Design of a minibinder against transforming growth factor-beta-induced protein ig-h3

Target sequence: MHVNSLSYVLVTLPLFFLDGPFTVFLPSNEALTKIPSEELAILKENVTLLREFLEYHIVQGAYFSGDLKDGQYLTTIHQKTPIRVGVRVDGCYRRLVEANNSPLFKADIPTKNGVIHVIDWILRPSDLSWCEGVILP

Starting binder sequence: SEEEIELSEEDMKLIQKNPDLLLLLMQEYLKLNEEIKGLSKEERKKVIEKGFNKVIERFKKRQEEEQQ

The target was an arachnid transforming growth factor-beta-induced protein ig-h3, or possibly one domain of it. The site comprised its N-terminal strand (M1 to N4), a largely hydrophobic helical stretch (S5 to F16), and further helices and loops between S28 and L54. The 68-residue binder began with a short strand paired to the target's strand, its first helix near target Y8, and its second helix lying across the helical part of the site.

All structures and binding effects described here were predicted by computation, not measured in a laboratory. Each variant was made from the best design so far, called the working design, and compared with it.

1. The first variant combined I5L and P19I. Binder I5 had formed a backbone hydrogen bond with target V3 and rested against it, while P19 had contacted target F16. The variant was predicted to underperform the working design and was set aside. No reliable bound arrangement emerged. Losing a strand-favoring, beta-branched residue or a proline near the start of a helix could each have been responsible.

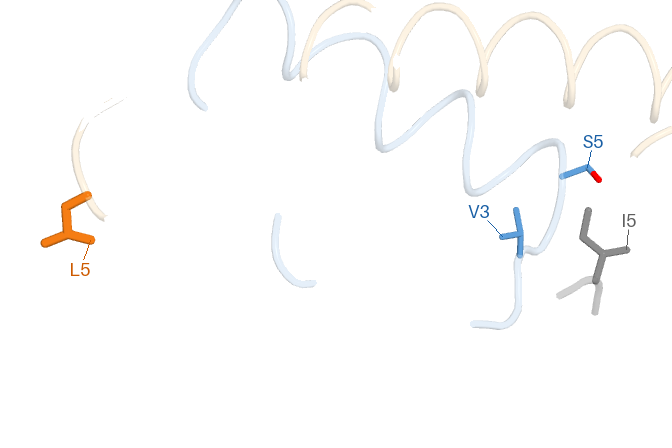
The I5L change overlaid on the earlier design's pose, with the old side chain in gray, the new one in orange, and target V3 and S5 in blue. Throughout, dashed lines are the polar contacts of just the one model drawn; the text goes by what most predictions agree on, which may be fewer bonds.

2. Q27W replaced a second-helix glutamine that had hydrogen-bonded to the backbone of target L43 and K44 and lain against K44, V47 and L50. Predicted binding trailed that of the working design, so Q27 stayed. The variant could not be placed with confidence. Tryptophan probably failed to reproduce the amide's hydrogen bonds and may have been too bulky.

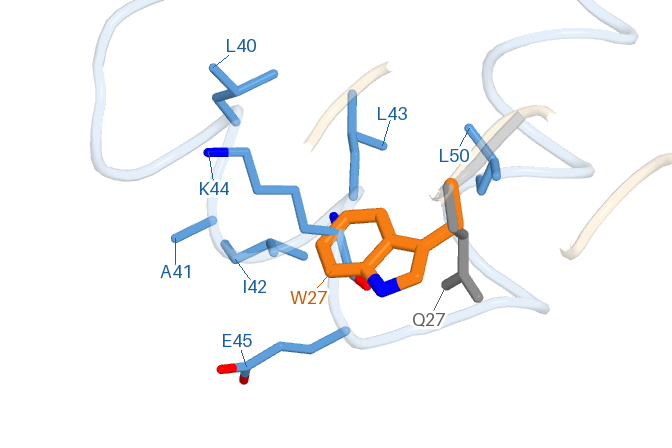
Q27W overlaid on the earlier design's pose, near target L40, L43, K44 and L50.

3. Q16N shortened a first-helix side chain that had only grazed target Y8 and F16. Modelled binding was reduced, and the change was dropped. The bound arrangement was uncertain, and such light original contacts did not explain the loss.

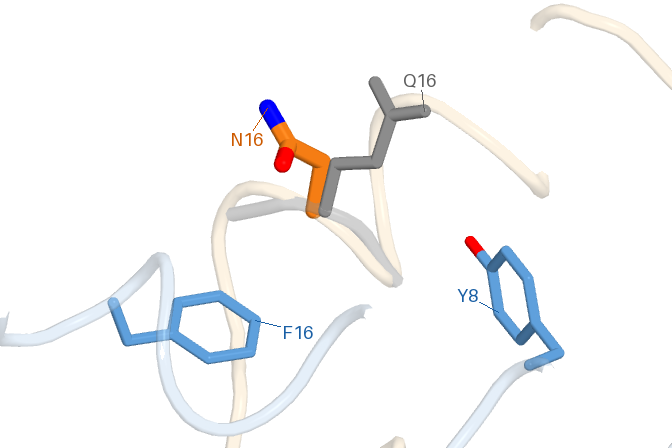
Q16N overlaid on the earlier design's pose, beside target Y8 and F16.

4. L7I and L30M were made together. In the binder strand, L7 had shared a backbone hydrogen bond with target M1, while L30 in the second helix had leaned on target L40 and K44. Predicted affinity decreased, and neither change was kept. Without a dependable model of the complex, the loss could not be assigned to altered branching in the strand or to the more flexible methionine.

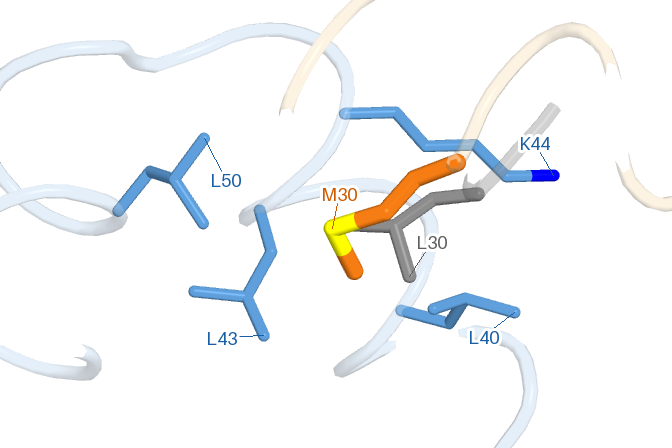
L30M with target L40, L43, K44 and L50.

5. The next variant carried Q16K and M26A. Binder Q16 had brushed target Y8 and F16, whereas M26 had reached from the second helix to target L6, V9, L50 and L54. This variant was predicted to outperform the working design by a wide margin and replaced it. K16 remained peripheral and A26 touched only target V9, but binder L23, Y29 and L30 gained contacts with target L13, L6 and L32, respectively. The small alanine may have let the helix settle closer, although its effect was not separated from that of the lysine.

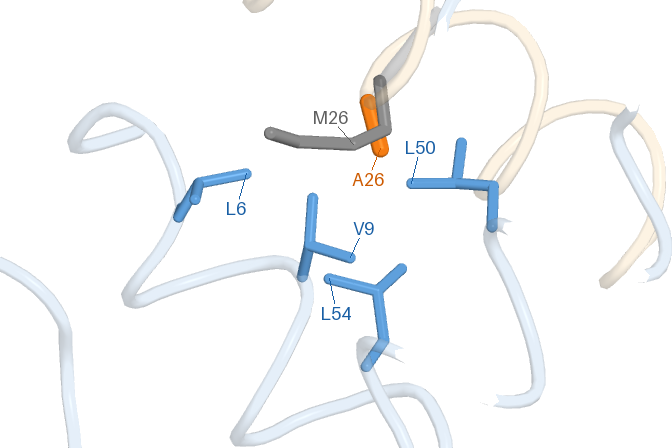
M26A with target L6, V9, L50 and L54.

6. M12F and K17E both altered the binder's first helix. M12 had sat against target M1, V3 and Y8, and K17 had scarcely reached target F16. Computed binding fell behind that of the working design, and the pair was discarded. Both new residues kept their predecessors' contacts, but binder P19 lost its contact with target F17. Either the larger ring or the charge reversal might have shifted the junction between the first two helices.

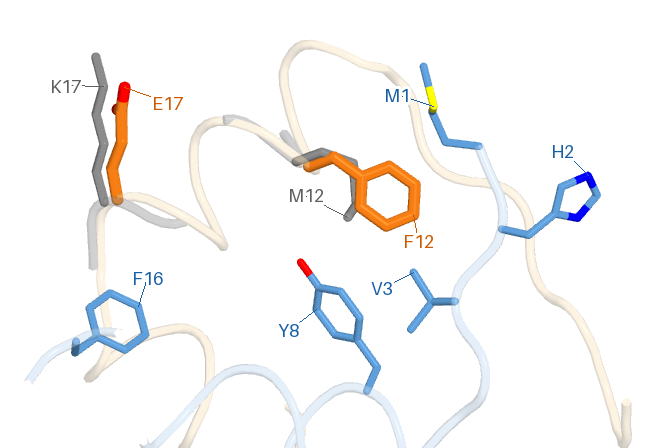
M12F and K17E with target M1, H2, V3, Y8 and F16.

7. E3R was paired with L7F. In the working design, binder E3 had lightly touched target V3 and N4, and L7 had made only marginal contact with target M1 and V3. Predicted binding was sharply reduced, and both changes were rejected. No trustworthy pose was obtained. A reversed charge or a bulky ring could have disturbed the strand pairing, but the contacts did not establish this.

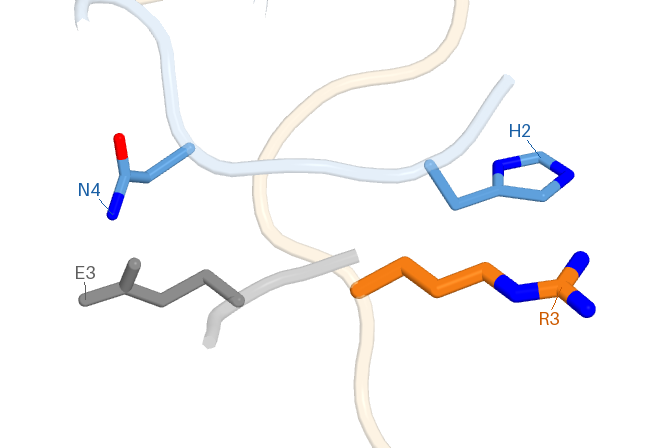
E3R with target H2 and N4.

8. L30F enlarged a second-helix residue that had been resting on target L32, L40 and L43. Predicted affinity increased, and the variant became the working design. F30 contacted target L6, L40, L43 and L50. Binder N33 gained a hydrogen bond to the backbone of target L32 and a contact with L40, and binder I15 met target Y8. The ring apparently filled the hydrophobic space between the target helices more fully. That seems to have outweighed the loss of the binder P19 and L23 contacts with target F17 and L13, and of the bond from Q27 to target L43.

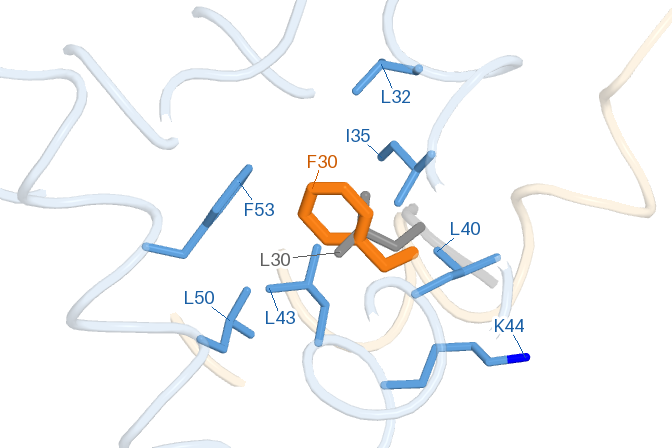
L30F among target L32, I35, L40, L43, K44, L50 and F53.

9. E6R reversed the charge of a binder strand residue that had lain against target H2. The variant was predicted to bind far less well than the working design, which kept E6. R6 found no stable partner, and three other interactions disappeared: binder I5 against target V3, N33 with the backbone of target L32, and K37 against target T33. Glutamate plausibly suited the histidine and the nearby amino terminus, both of which can carry positive charge.

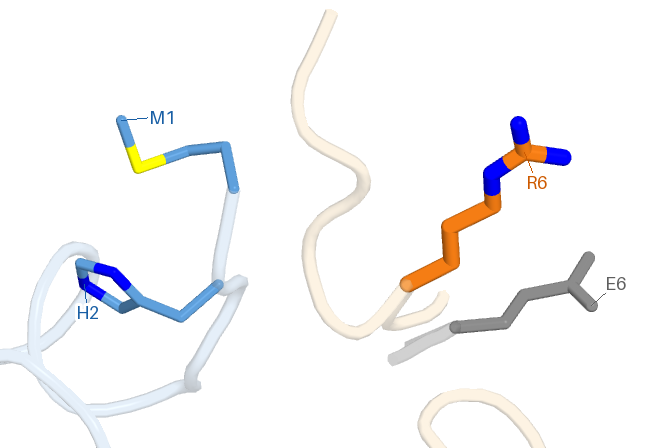
E6R with target M1 and H2.

10. E3D was combined with M12F. Binder E3 had by then been hydrogen-bonding to target N4, S5 and N29, while M12 still contacted target M1, V3 and Y8. Modelled binding surpassed that of the working design, and both changes were carried forward. D3 formed hydrogen bonds with target S5, including one between the backbones, and F12 kept the methionine's partners. Aspartate may have helped extend the strand pairing. However, M12F had now appeared in both a losing and a winning pair, and neither change had been tested alone.

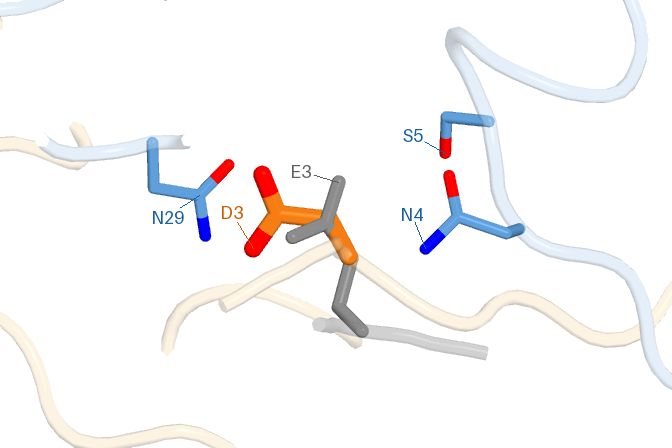
E3D with target N4, S5 and N29.

11. L23Q placed an amide in the second helix where leucine had contacted target V47 and R51. Computed binding was greatly reduced, and L23 was retained. The variant had no well-defined position on the target. Valine and the aliphatic stem of arginine offer a nonpolar surface, which glutamine probably covered poorly.

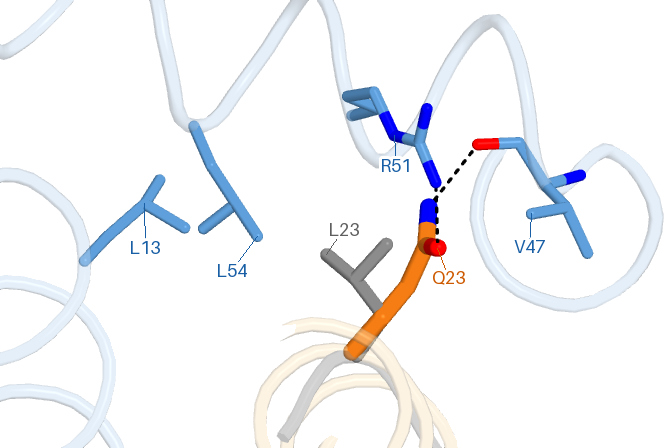
L23Q with target L13, V47, R51 and L54.

12. K31L removed the charge from a second-helix residue that had run alongside target K44. Expected affinity decreased, and the change was not adopted. L31 still touched target K44, but binder N33 and K37 lost their hydrogen bonds to the backbone of target L32 and T33. The local contact did not explain the result, though the end of the helix may have shifted.

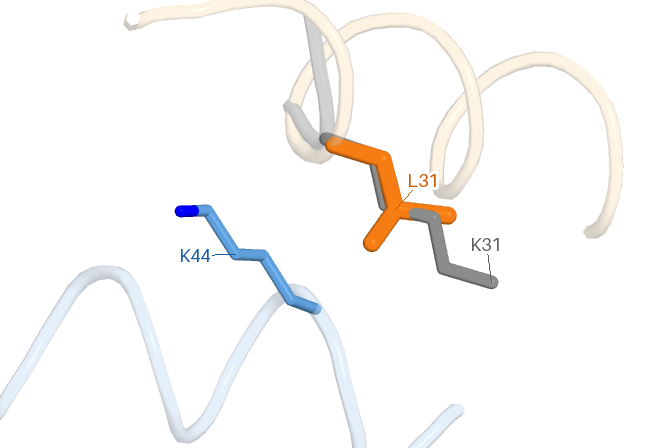
K31L beside target K44.

13. L22T altered a second-helix leucine that had nestled among target Y8, V9, T12, L13 and F16. The variant was predicted to fall far short of the working design and was discarded. T22 reached only target V9. Binder Y29 gained a hydrogen bond to target N29, but binder D3, N33 and K37 lost bonds to target S5, L32 and T33. The shorter, more polar threonine probably left a hydrophobic hollow unfilled, loosening both ends of the interface.

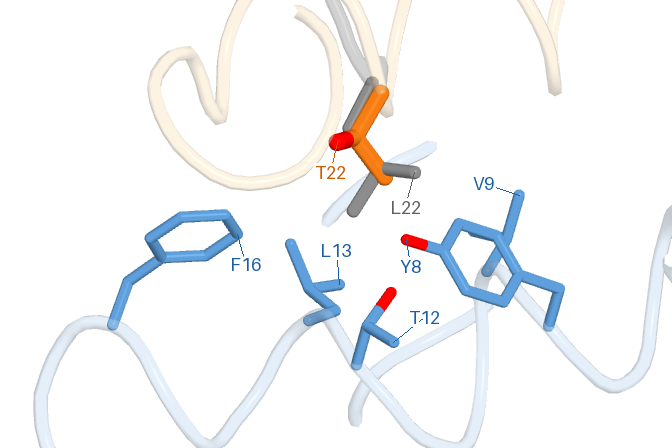
L22T among target Y8, V9, T12, L13 and F16.

14. E4M and A26R were introduced together. Binder E4 had skimmed target V3 and N4, and A26 had sat against target V9. Predicted binding lagged far behind that of the working design, and neither change survived. The complex could not be modelled reliably. A long, charged arginine would be hard to fit against the hydrophobic surface facing position 26, although a contribution from E4M could not be excluded.

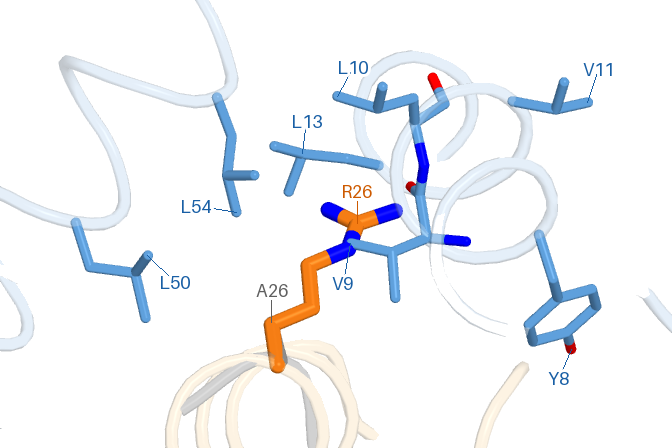
A26R overlaid on the earlier design's pose, near target V9, L10, L13, L50 and L54.

15. D3T was paired with K45N. Binder D3 had hydrogen-bonded to target S5, while K45 in the third helix had made glancing contact with target H2. Modelled binding dropped steeply, and the working design stood. T3 merely brushed target V3, N4 and S5, and N45 made no lasting contact. Binder I5 no longer rested on target V3, and Y29 and F30 both lost target L6. Release of the hydrogen bonds beside the strand was a plausible cause, but the two changes were not separated.

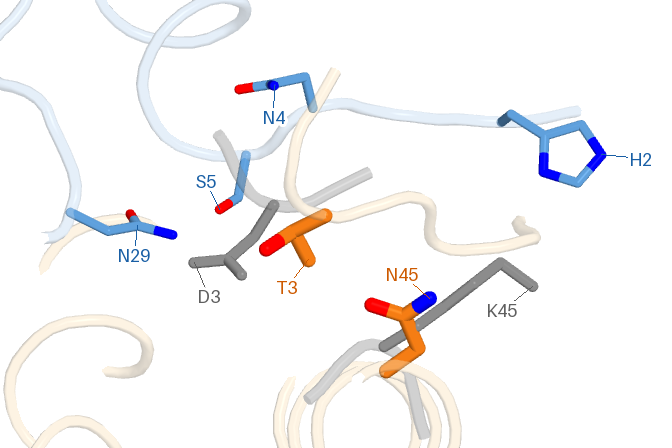
D3T and K45N with target H2, N4, S5 and N29.

16. F12L and K16F changed two positions in the binder's first helix. F12 had contacted target M1, V3 and Y8, and K16 had just reached target Y8 and F16. Predicted affinity decreased, and the pair was set aside. L12 kept the same partners, while the binder's new F16 settled against target T12 and L15. These contacts did not account for the decline, and they showed that added hydrophobic contact need not bring a net gain.

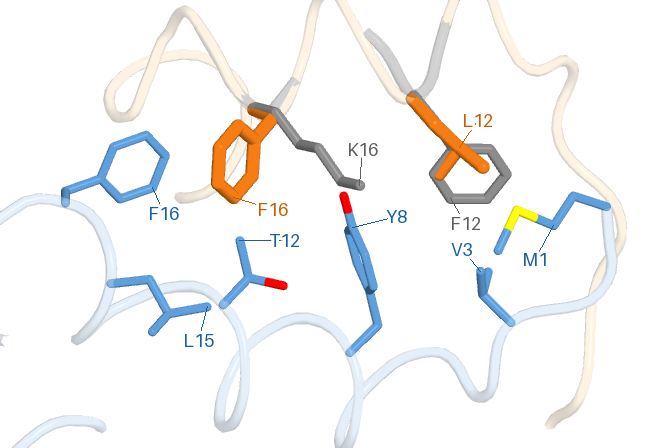
Binder changes F12L and K16F with target M1, V3, Y8, T12, L15 and F16.

The best design overall was variant 10, which carried E3D, M12F, Q16K, M26A and L30F. It was predicted to bind far better than the starting design, and its interface was modelled with confidence.

Final binder sequence: SEDEIELSEEDFKLIKKNPDLLLLLAQEYFKLNEEIKGLSKEERKKVIEKGFNKVIERFKKRQEEEQQ

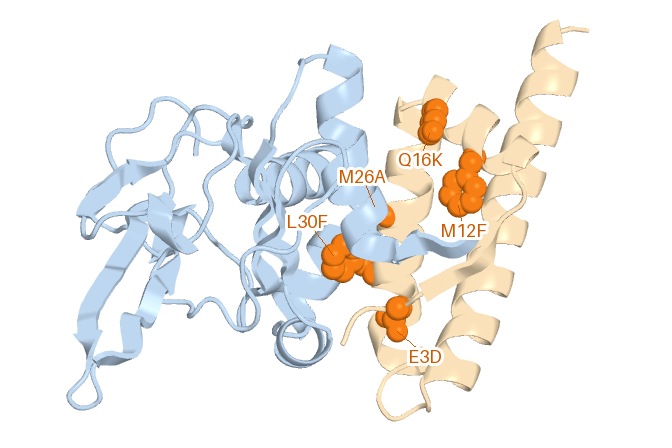
The final complex, with the target in pale blue, the binder in pale orange, and side chains that differ from the start as orange spheres.

The predictions favored a binder whose second helix matched the target's hydrophobic surface in both size and chemistry. Leucine at position 22 covered target Y8, V9, T12, L13 and F16, and leucine at 23 covered target V47 and R51. Phenylalanine was preferred to leucine at 30, where it finally lay among target L6, L32, I35, L40, L43, L50 and F53. A small residue appeared to suit position 26, opposite target V9, although that evidence came from paired changes. Around this core, binder Q27, N33 and K37 hydrogen-bonded to the target backbone, and lysine fared better than leucine at 31.

At the target's N-terminus, the predictions favored an intact strand pairing, with binder D3, I5 and L7 bonded through their backbones to target S5, V3 and M1. Glutamate at 6 faced target M1 and H2, and a hydrophobic residue at 12 covered target M1, V3 and Y8. The models argued most clearly against polar replacements at 22 or 23, arginine at 6 and tryptophan at 27. With less certainty, they also argued against a long, charged side chain at 26 and against changes that loosen the strand pairing.